# Substitutions in a minibinder against a Pseudomonas DUF7693 protein

The target was a DUF7693 domain-containing protein from Pseudomonas.

Target sequence: MDSMRAPSSREVYQCLRDVAMGVEPLQVCARPRPDLIEVSSAGWQLSLIIDPEGLAHCASCCNPQGVSSNGDSWQRYGTNPVELLSIWERRQIELLLGLDS

Starting binder sequence: SEEDEAGLTEEERRLLAGFQRSYEMIKALPEEAFDFYIRLEKMLDMNEEERREVIRELARDFGLSEEEVRRMFEQGEKEYEIFFKFEFAKRARQ

The two are predicted to dock like this:
Amino acid sequence: MDSMRAPSSREVYQCLRDVAMGVEPLQVCARPRPDLIEVSSAGWQLSLIIDPEGLAHCASCCNPQGVSSNGDSWQRYGTNPVELLSIWERRQIELLLGLDS
Amino acid sequence: SEEDEAGLTEEERRLLAGFQRSYEMIKALPEEAFDFYIRLEKMLDMNEEERREVIRELARDFGLSEEEVRRMFEQGEKEYEIFFKFEFAKRARQ
């Protein structure tokens, strides 16, 4: 039952936090456009939006059970998972994405 | 390298253990408690005037004194700083 519900912002935040803390690895899967990086970690797939200041937000996700979210519910009833990250956590992810020039 | 890892003071070891307990606990928090924790953690990114306002709001929203909220933030801040110090030192040795 739990595997069929849509991913929450909190669950995606926990995924990103595990990456920032070094508990889970991050794999960059594709860079389909300059402002978009597709990544995976621990069975999650995330589409991350990049702006000139760095990591901006998570546009969509797919959890390890294959259930996707496009983040629309996050905008109405919750906070985007990237917005939940501390500055330190965000910077760790940006380093892994190669954005530290 | 092994001595560097074992070289933490007793206080530093206690702080690191506290951080790890908090990290694991947060995954299981009810939504209200998770919201409180996130608002505390975001204070790390704020100046003192901004922190004062968040402390006031959290105290009001959760029925705590401002002193209690500030103590919780300051304890978390210490734990976070030692975690960062530990992780930086570990990565520098690799």
């Amino acid at each position: 039952m739990d595997s069929m519900r849509a991913p929450s912002s909190r669950e995606v935040y926990q995924c990103l936090r595990d990456v920032a803390m070094g508990v889970e690895p991050l794999q960059v899967c594709a860079r389909p456009r300059p402002d978009l990086i597709e990544v995976s970690s621990a069975g999650w797939q995330l589409s991350l939006i990049i702006d000139p200041e760095g990591l901006a937000h998570c546009a969509s996700c797919c959890n390890p059970q294959g259930v996707s979210s496009n983040g629309d519910s996050w905008q109405r009833y919750g906070t985007n998972p990237v917005e939940l990250l501390s500055i330190w956590e965000r910077r760790q992810i940006e380093l892994l994405l190669g954005l530290d020039s | 390298s092994e001595e560097d890892e074992a070289g933490l003071t007793e206080e530093e070891r206690r702080l690191l253990a506290g951080f790890q307990r908090s990290y694991e606990m947060i995954k299981a928090l009810p939504e209200e408690a998770f919201d409180f924790y996130i608002r505390l953690e975001k204070m790390l990114d704020m100046n003192e005037e901004e922190r004062r306002e968040v402390i006031r709001e959290l105290a009001r929203d959760f029925g705590l004194s401002e002193e209690e909220v500030r103590r919780m933030f300051e304890q978390g801040e210490k734990e976070y700083e030692i975690f960062f110090k530990f992780e930086f030192a570990k990565r520098a040795r690799q």

All structures and binding outcomes described here were predicted by computation rather than measured.

## Trial 1: K27W

K27W, in binder helix 1, was predicted to weaken binding, and the starting sequence remained the working design. K27 had formed a salt bridge with target D18, whereas the variant could not be placed reliably on the target. A bulky, neutral indole was probably a poor replacement for that charge pair.

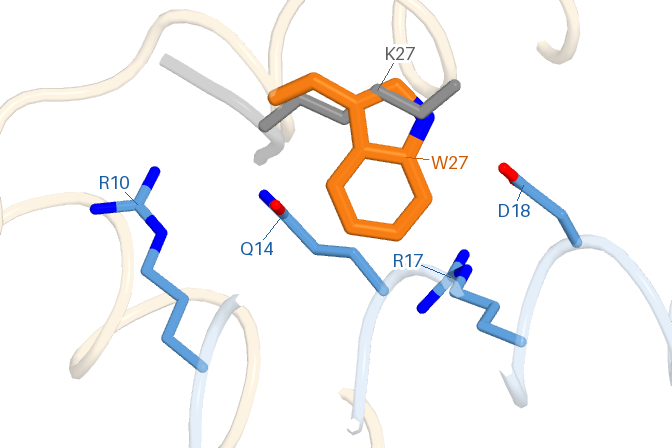
K27W near target R10, Q14, R17 and D18, with the old side chain in gray, the new one in orange and target residues in blue. These views use one predicted model apiece and draw its polar contacts as dashes; the discussion ignores those that don't recur across predictions.

## Trial 2: Y37R

Y37R, in helix 2, gave a predicted loss and was dropped. Y37 had only grazed target R17, yet with arginine the binding mode became uncertain. Repulsion between the two positive side chains was a plausible cause.

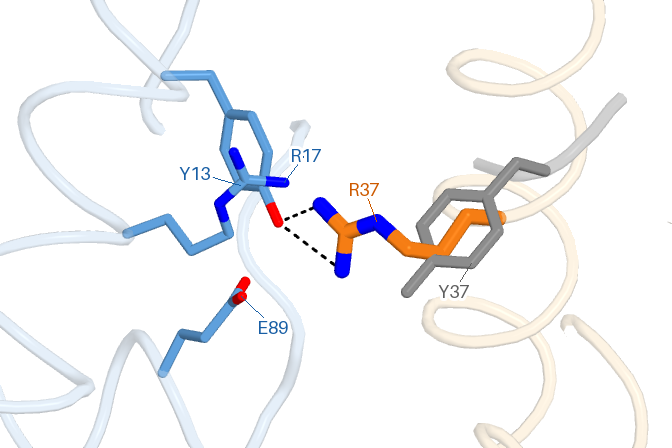
Y37R with target Y13, R17 and E89.

## Trial 3: I26A

I26A, in helix 1, was predicted to strengthen binding and entered the working design. Both residues hydrogen-bonded to target R10 through the binder backbone, so this contact did not explain the gain. The smaller side chain may have let the helix settle more easily against the target.

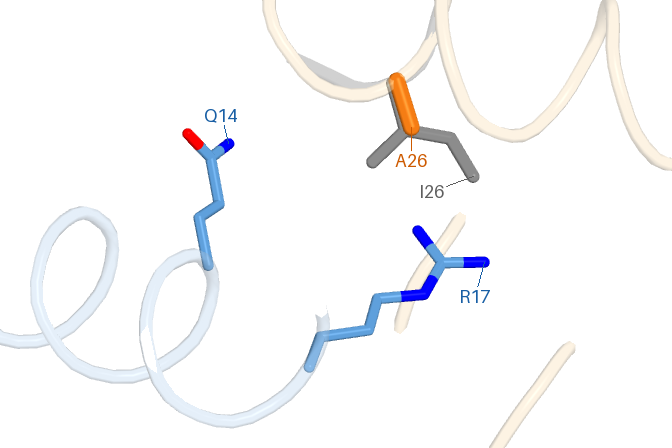
I26A with target Q14 and R17.

## Trial 4: K27R

K27R produced a predicted loss, so lysine was retained. Arginine preserved both the packing against target Q14 and the salt bridge with D18. In helix 2, however, binder I38 lost contact with target L84, and binder D45 with target S86. The larger charged group may have shifted the binder, suggesting that shape mattered here as well as charge.

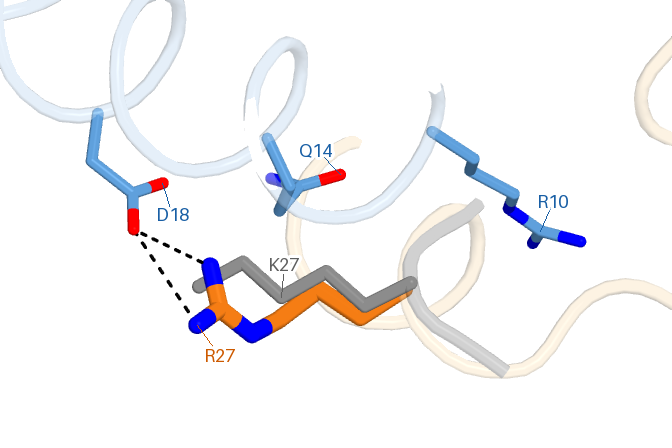
K27R with target R10, Q14 and D18.

## Trial 5: M43Q

M43Q, in helix 2, left predicted binding essentially unchanged and was not adopted. Neither residue engaged the target consistently, which probably explained the tolerance. The contact of binder I38 with target L84 and the hydrogen bond from binder K42 to the target L85 backbone both disappeared without evident cost.

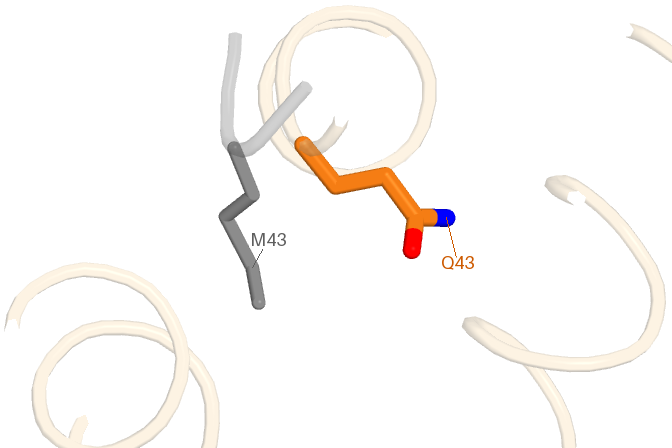
M43Q, with no target residue near enough to be drawn.

## Trial 6: Y23L

Y23L, in helix 1, was predicted to weaken binding greatly and was discarded. Y23 had rested against target R17, M21 and V23 while hydrogen-bonding to D18, and the leucine variant yielded no dependable complex. Leucine is hydrophobic but lacks both the broad ring and the hydroxyl, so it presumably could not serve this partly nonpolar, partly charged patch.

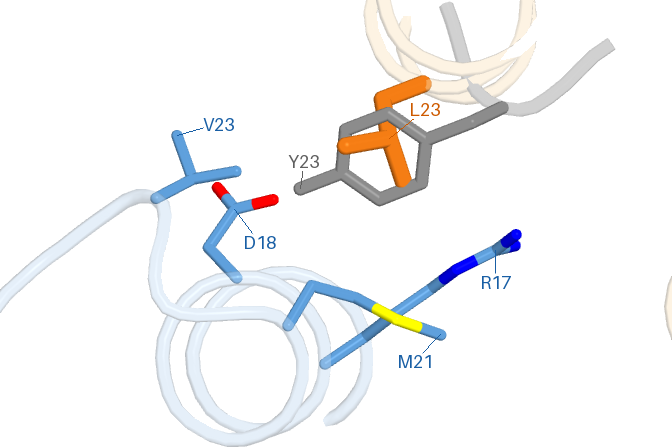
Y23L with target R17, D18, M21 and V23.

## Trial 7: I38N

A large predicted loss followed I38N, in helix 2, and isoleucine stayed. I38 had packed against target Y13 and L84, but with asparagine the binder had no well-defined position. A polar amide between these aromatic and aliphatic side chains would probably give up water with little compensation.

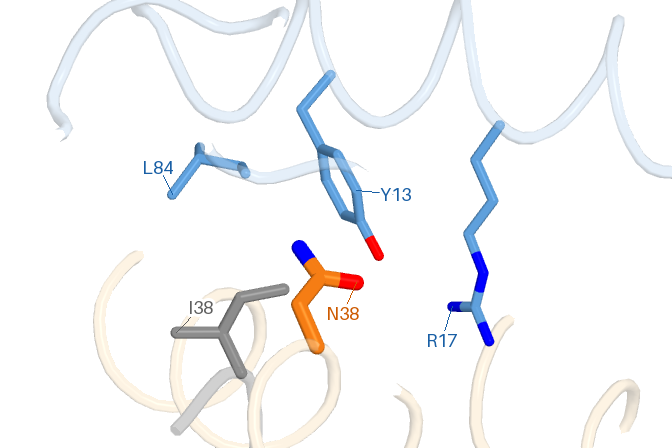
I38N, superimposed on the working design's pose, with target Y13, R17 and L84.

## Trial 8: F34E

F34E, in helix 2, was predicted to weaken binding sharply and was rejected. The phenyl ring had lain against target R10 and Y13, and no reliable arrangement emerged for the variant. Although glutamate can pair with arginine, this site appeared to depend on a flat, nonpolar surface that a carboxylate could not supply.

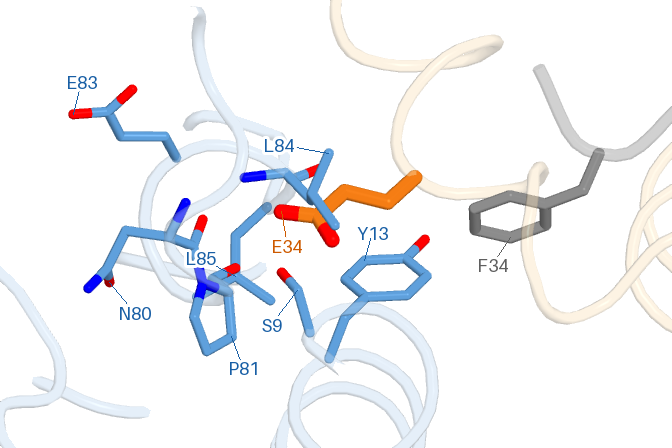
F34E, superimposed on the working design's pose, with target S9, Y13, N80, P81, E83, L84 and L85.

## Trial 9: Y37W

Y37W resulted in a predicted loss and was not kept. In the working design, Y37 by now both packed against target R17 and hydrogen-bonded to it. Tryptophan kept only the packing, and binder I38 lost contact with target L84. Together with Y37R, this suggested that the site suited a neutral ring of moderate size with a hydroxyl to accept a hydrogen bond.

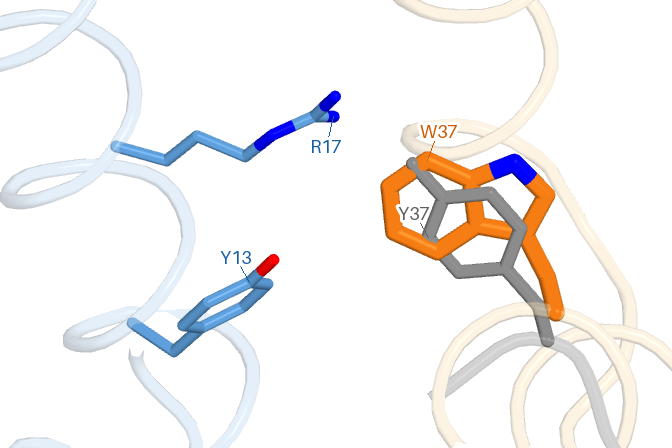
Y37W with target Y13 and R17.

## Trial 10: E87M

E87M, in helix 4, gave a predicted gain and joined I26A in the working design. Glutamate had made marginal contact with target M21. Methionine lightly brushed target M21, G22 and W88, and binder F88 gained packing against target Q92. A flexible, uncharged side chain probably suited this largely nonpolar surface better than a carboxylate.

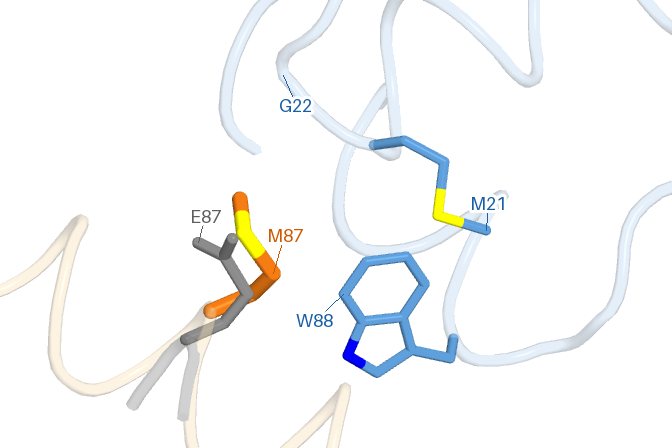
E87M with target M21, G22 and W88.

## Trial 11: K42D

K42D, in helix 2, caused a large predicted loss and was discarded. K42 had donated hydrogen bonds to the backbone of target E83 and L85, despite lying near the positive target R90. The variant could not be positioned with confidence. Aspartate is short and cannot donate to backbone carbonyls, which likely outweighed any relief of charge repulsion.

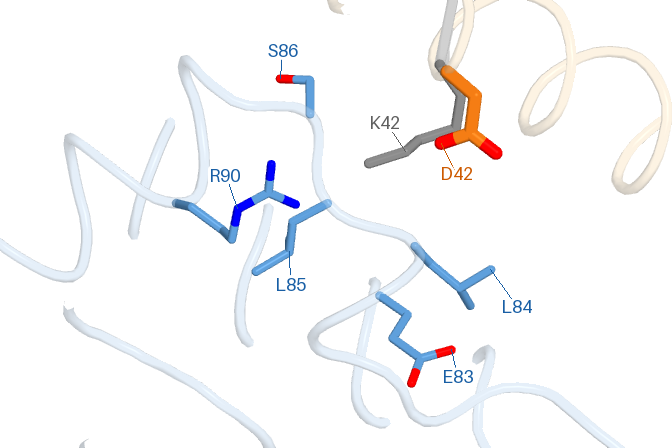
K42D, superimposed on the working design's pose, with target E83, L84, L85, S86 and R90.

## Trial 12: F84K

F84K, in helix 4, was predicted to strengthen binding greatly and was carried forward with I26A/E87M. Lysine lay against target W88, as phenylalanine had, while the contact between binder F88 and target Q92 was lost. These contacts did not account for the gain. Possibly the lysine methylenes covered the indole while the charged tip interacted favorably with the ring or with water.

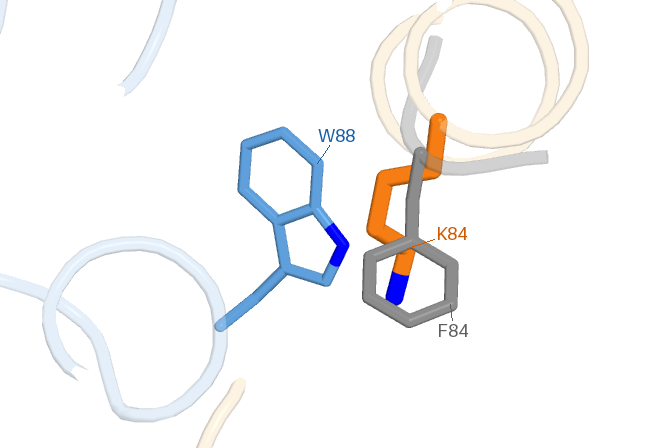
F84K with target W88.

## Trial 13: D45Y

D45Y, in helix 2, was predicted to weaken binding, and aspartate was retained. D45 had contacted target S86 and I87 and hydrogen-bonded to the I87 backbone. Tyrosine still touched I87 but bonded to the target W88 backbone instead.

Nearby, binder E41 gained contact with target S86 but lost its hydrogen bond to target Y13. Binder I38 parted from target L84, and binder K42 no longer lay close to target R90. The large ring may have displaced helix 2 from a closer fit.

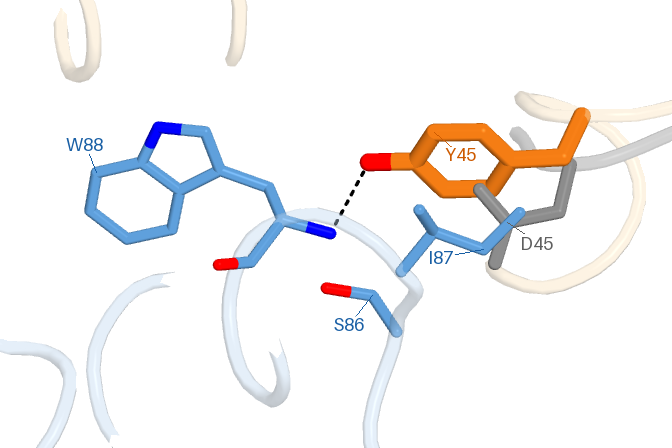
D45Y with target S86, I87 and W88.

## Trial 14: F83Y

F83Y, in helix 4, made no appreciable difference to predicted binding and was not adopted. F83 had packed against target M21 and W88. Tyrosine kept the M21 contact and added a hydrogen bond to that residue's backbone, but gave up W88. Binder Y23 also gained hydrogen bonds to target Q14 and the D18 backbone, and binder Y80 met target M21. The lost packing and the cost of desolvating polar groups may have offset these additions.

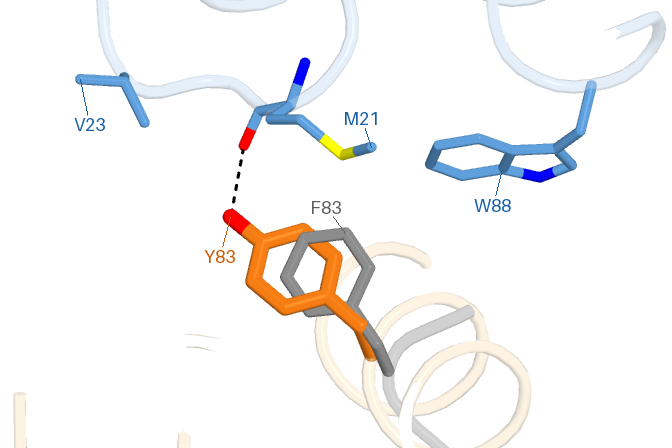
F83Y with target M21, V23 and W88.

## Trial 15: E31D

Predicted binding held steady with E31D, in helix 2, and the working design kept glutamate. Both acids formed a salt bridge with target R10, which apparently could accommodate either side-chain length.

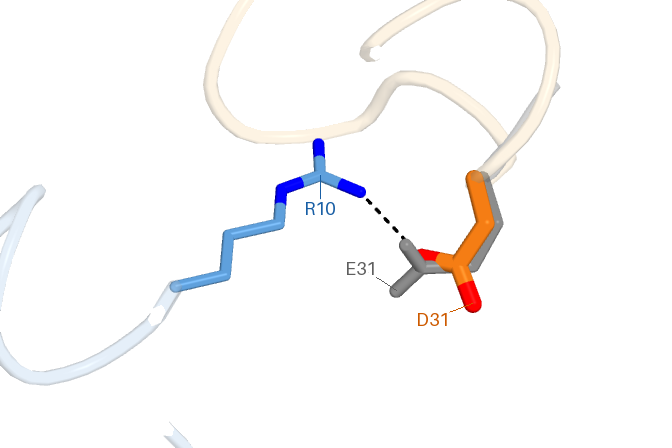
E31D with target R10.

## Trial 16: E41L

E41L, in helix 2, was roughly neutral for predicted binding and was not carried forward. E41 had formed a hydrogen bond with target Y13 and a salt bridge with R17, but sat near the negative target E89. Leucine made only glancing contact with Y13 and R17. Removing the repulsion may have compensated for losing the polar interactions.

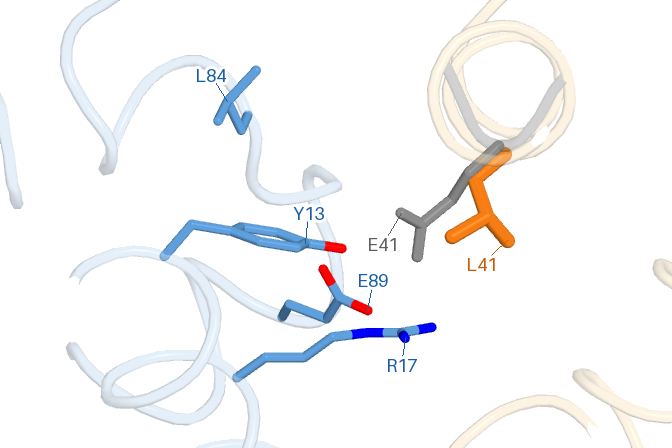
E41L with target Y13, R17, L84 and E89.

## Final design

The best design overall carried I26A/F84K/E87M and showed a large predicted gain over the start, with a confidently modelled interface.

Final binder sequence: SEEDEAGLTEEERRLLAGFQRSYEMAKALPEEAFDFYIRLEKMLDMNEEERREVIRELARDFGLSEEEVRRMFEQGEKEYEIFKKFMFAKRARQ

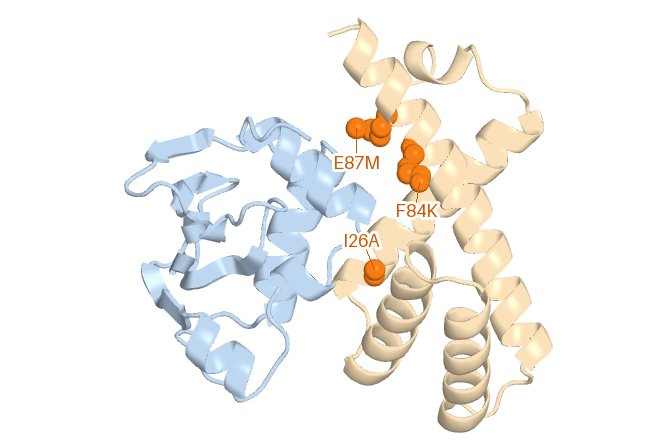
The final complex, with the target in pale blue, the binder in pale orange and the side chains that differ from the start as orange spheres.

## What the target wants from a binder

The predictions favored an interface built on binder Y23, F34, I38 and K42. These supplied a hydroxyl-bearing ring against target R17, D18, M21 and V23, an aromatic face against R10 and Y13, a hydrophobic side chain against Y13 and L84, and a long hydrogen-bond donor for the E83 and L85 backbone. Each was replaced only once, so closer analogues remained untested. Binder K27, Y37 and D45 were also preferred to every alternative tried, placing a lysine at target D18, a phenol at R17 and a small acceptor at the I87 backbone.

The modelled gains came from a small residue at binder position 26 and, beside target W88, from lysine at 84 and methionine at 87. Binder positions 31, 41, 43 and 83 tolerated the substitutions tried, and extra hydrogen bonds did not ensure a predicted gain. The predictions argued against polar or acidic residues at binder positions 34 and 38, loss of the phenol at 23, charge reversal at 42, arginine at 37, and added bulk at 27, 37 or 45.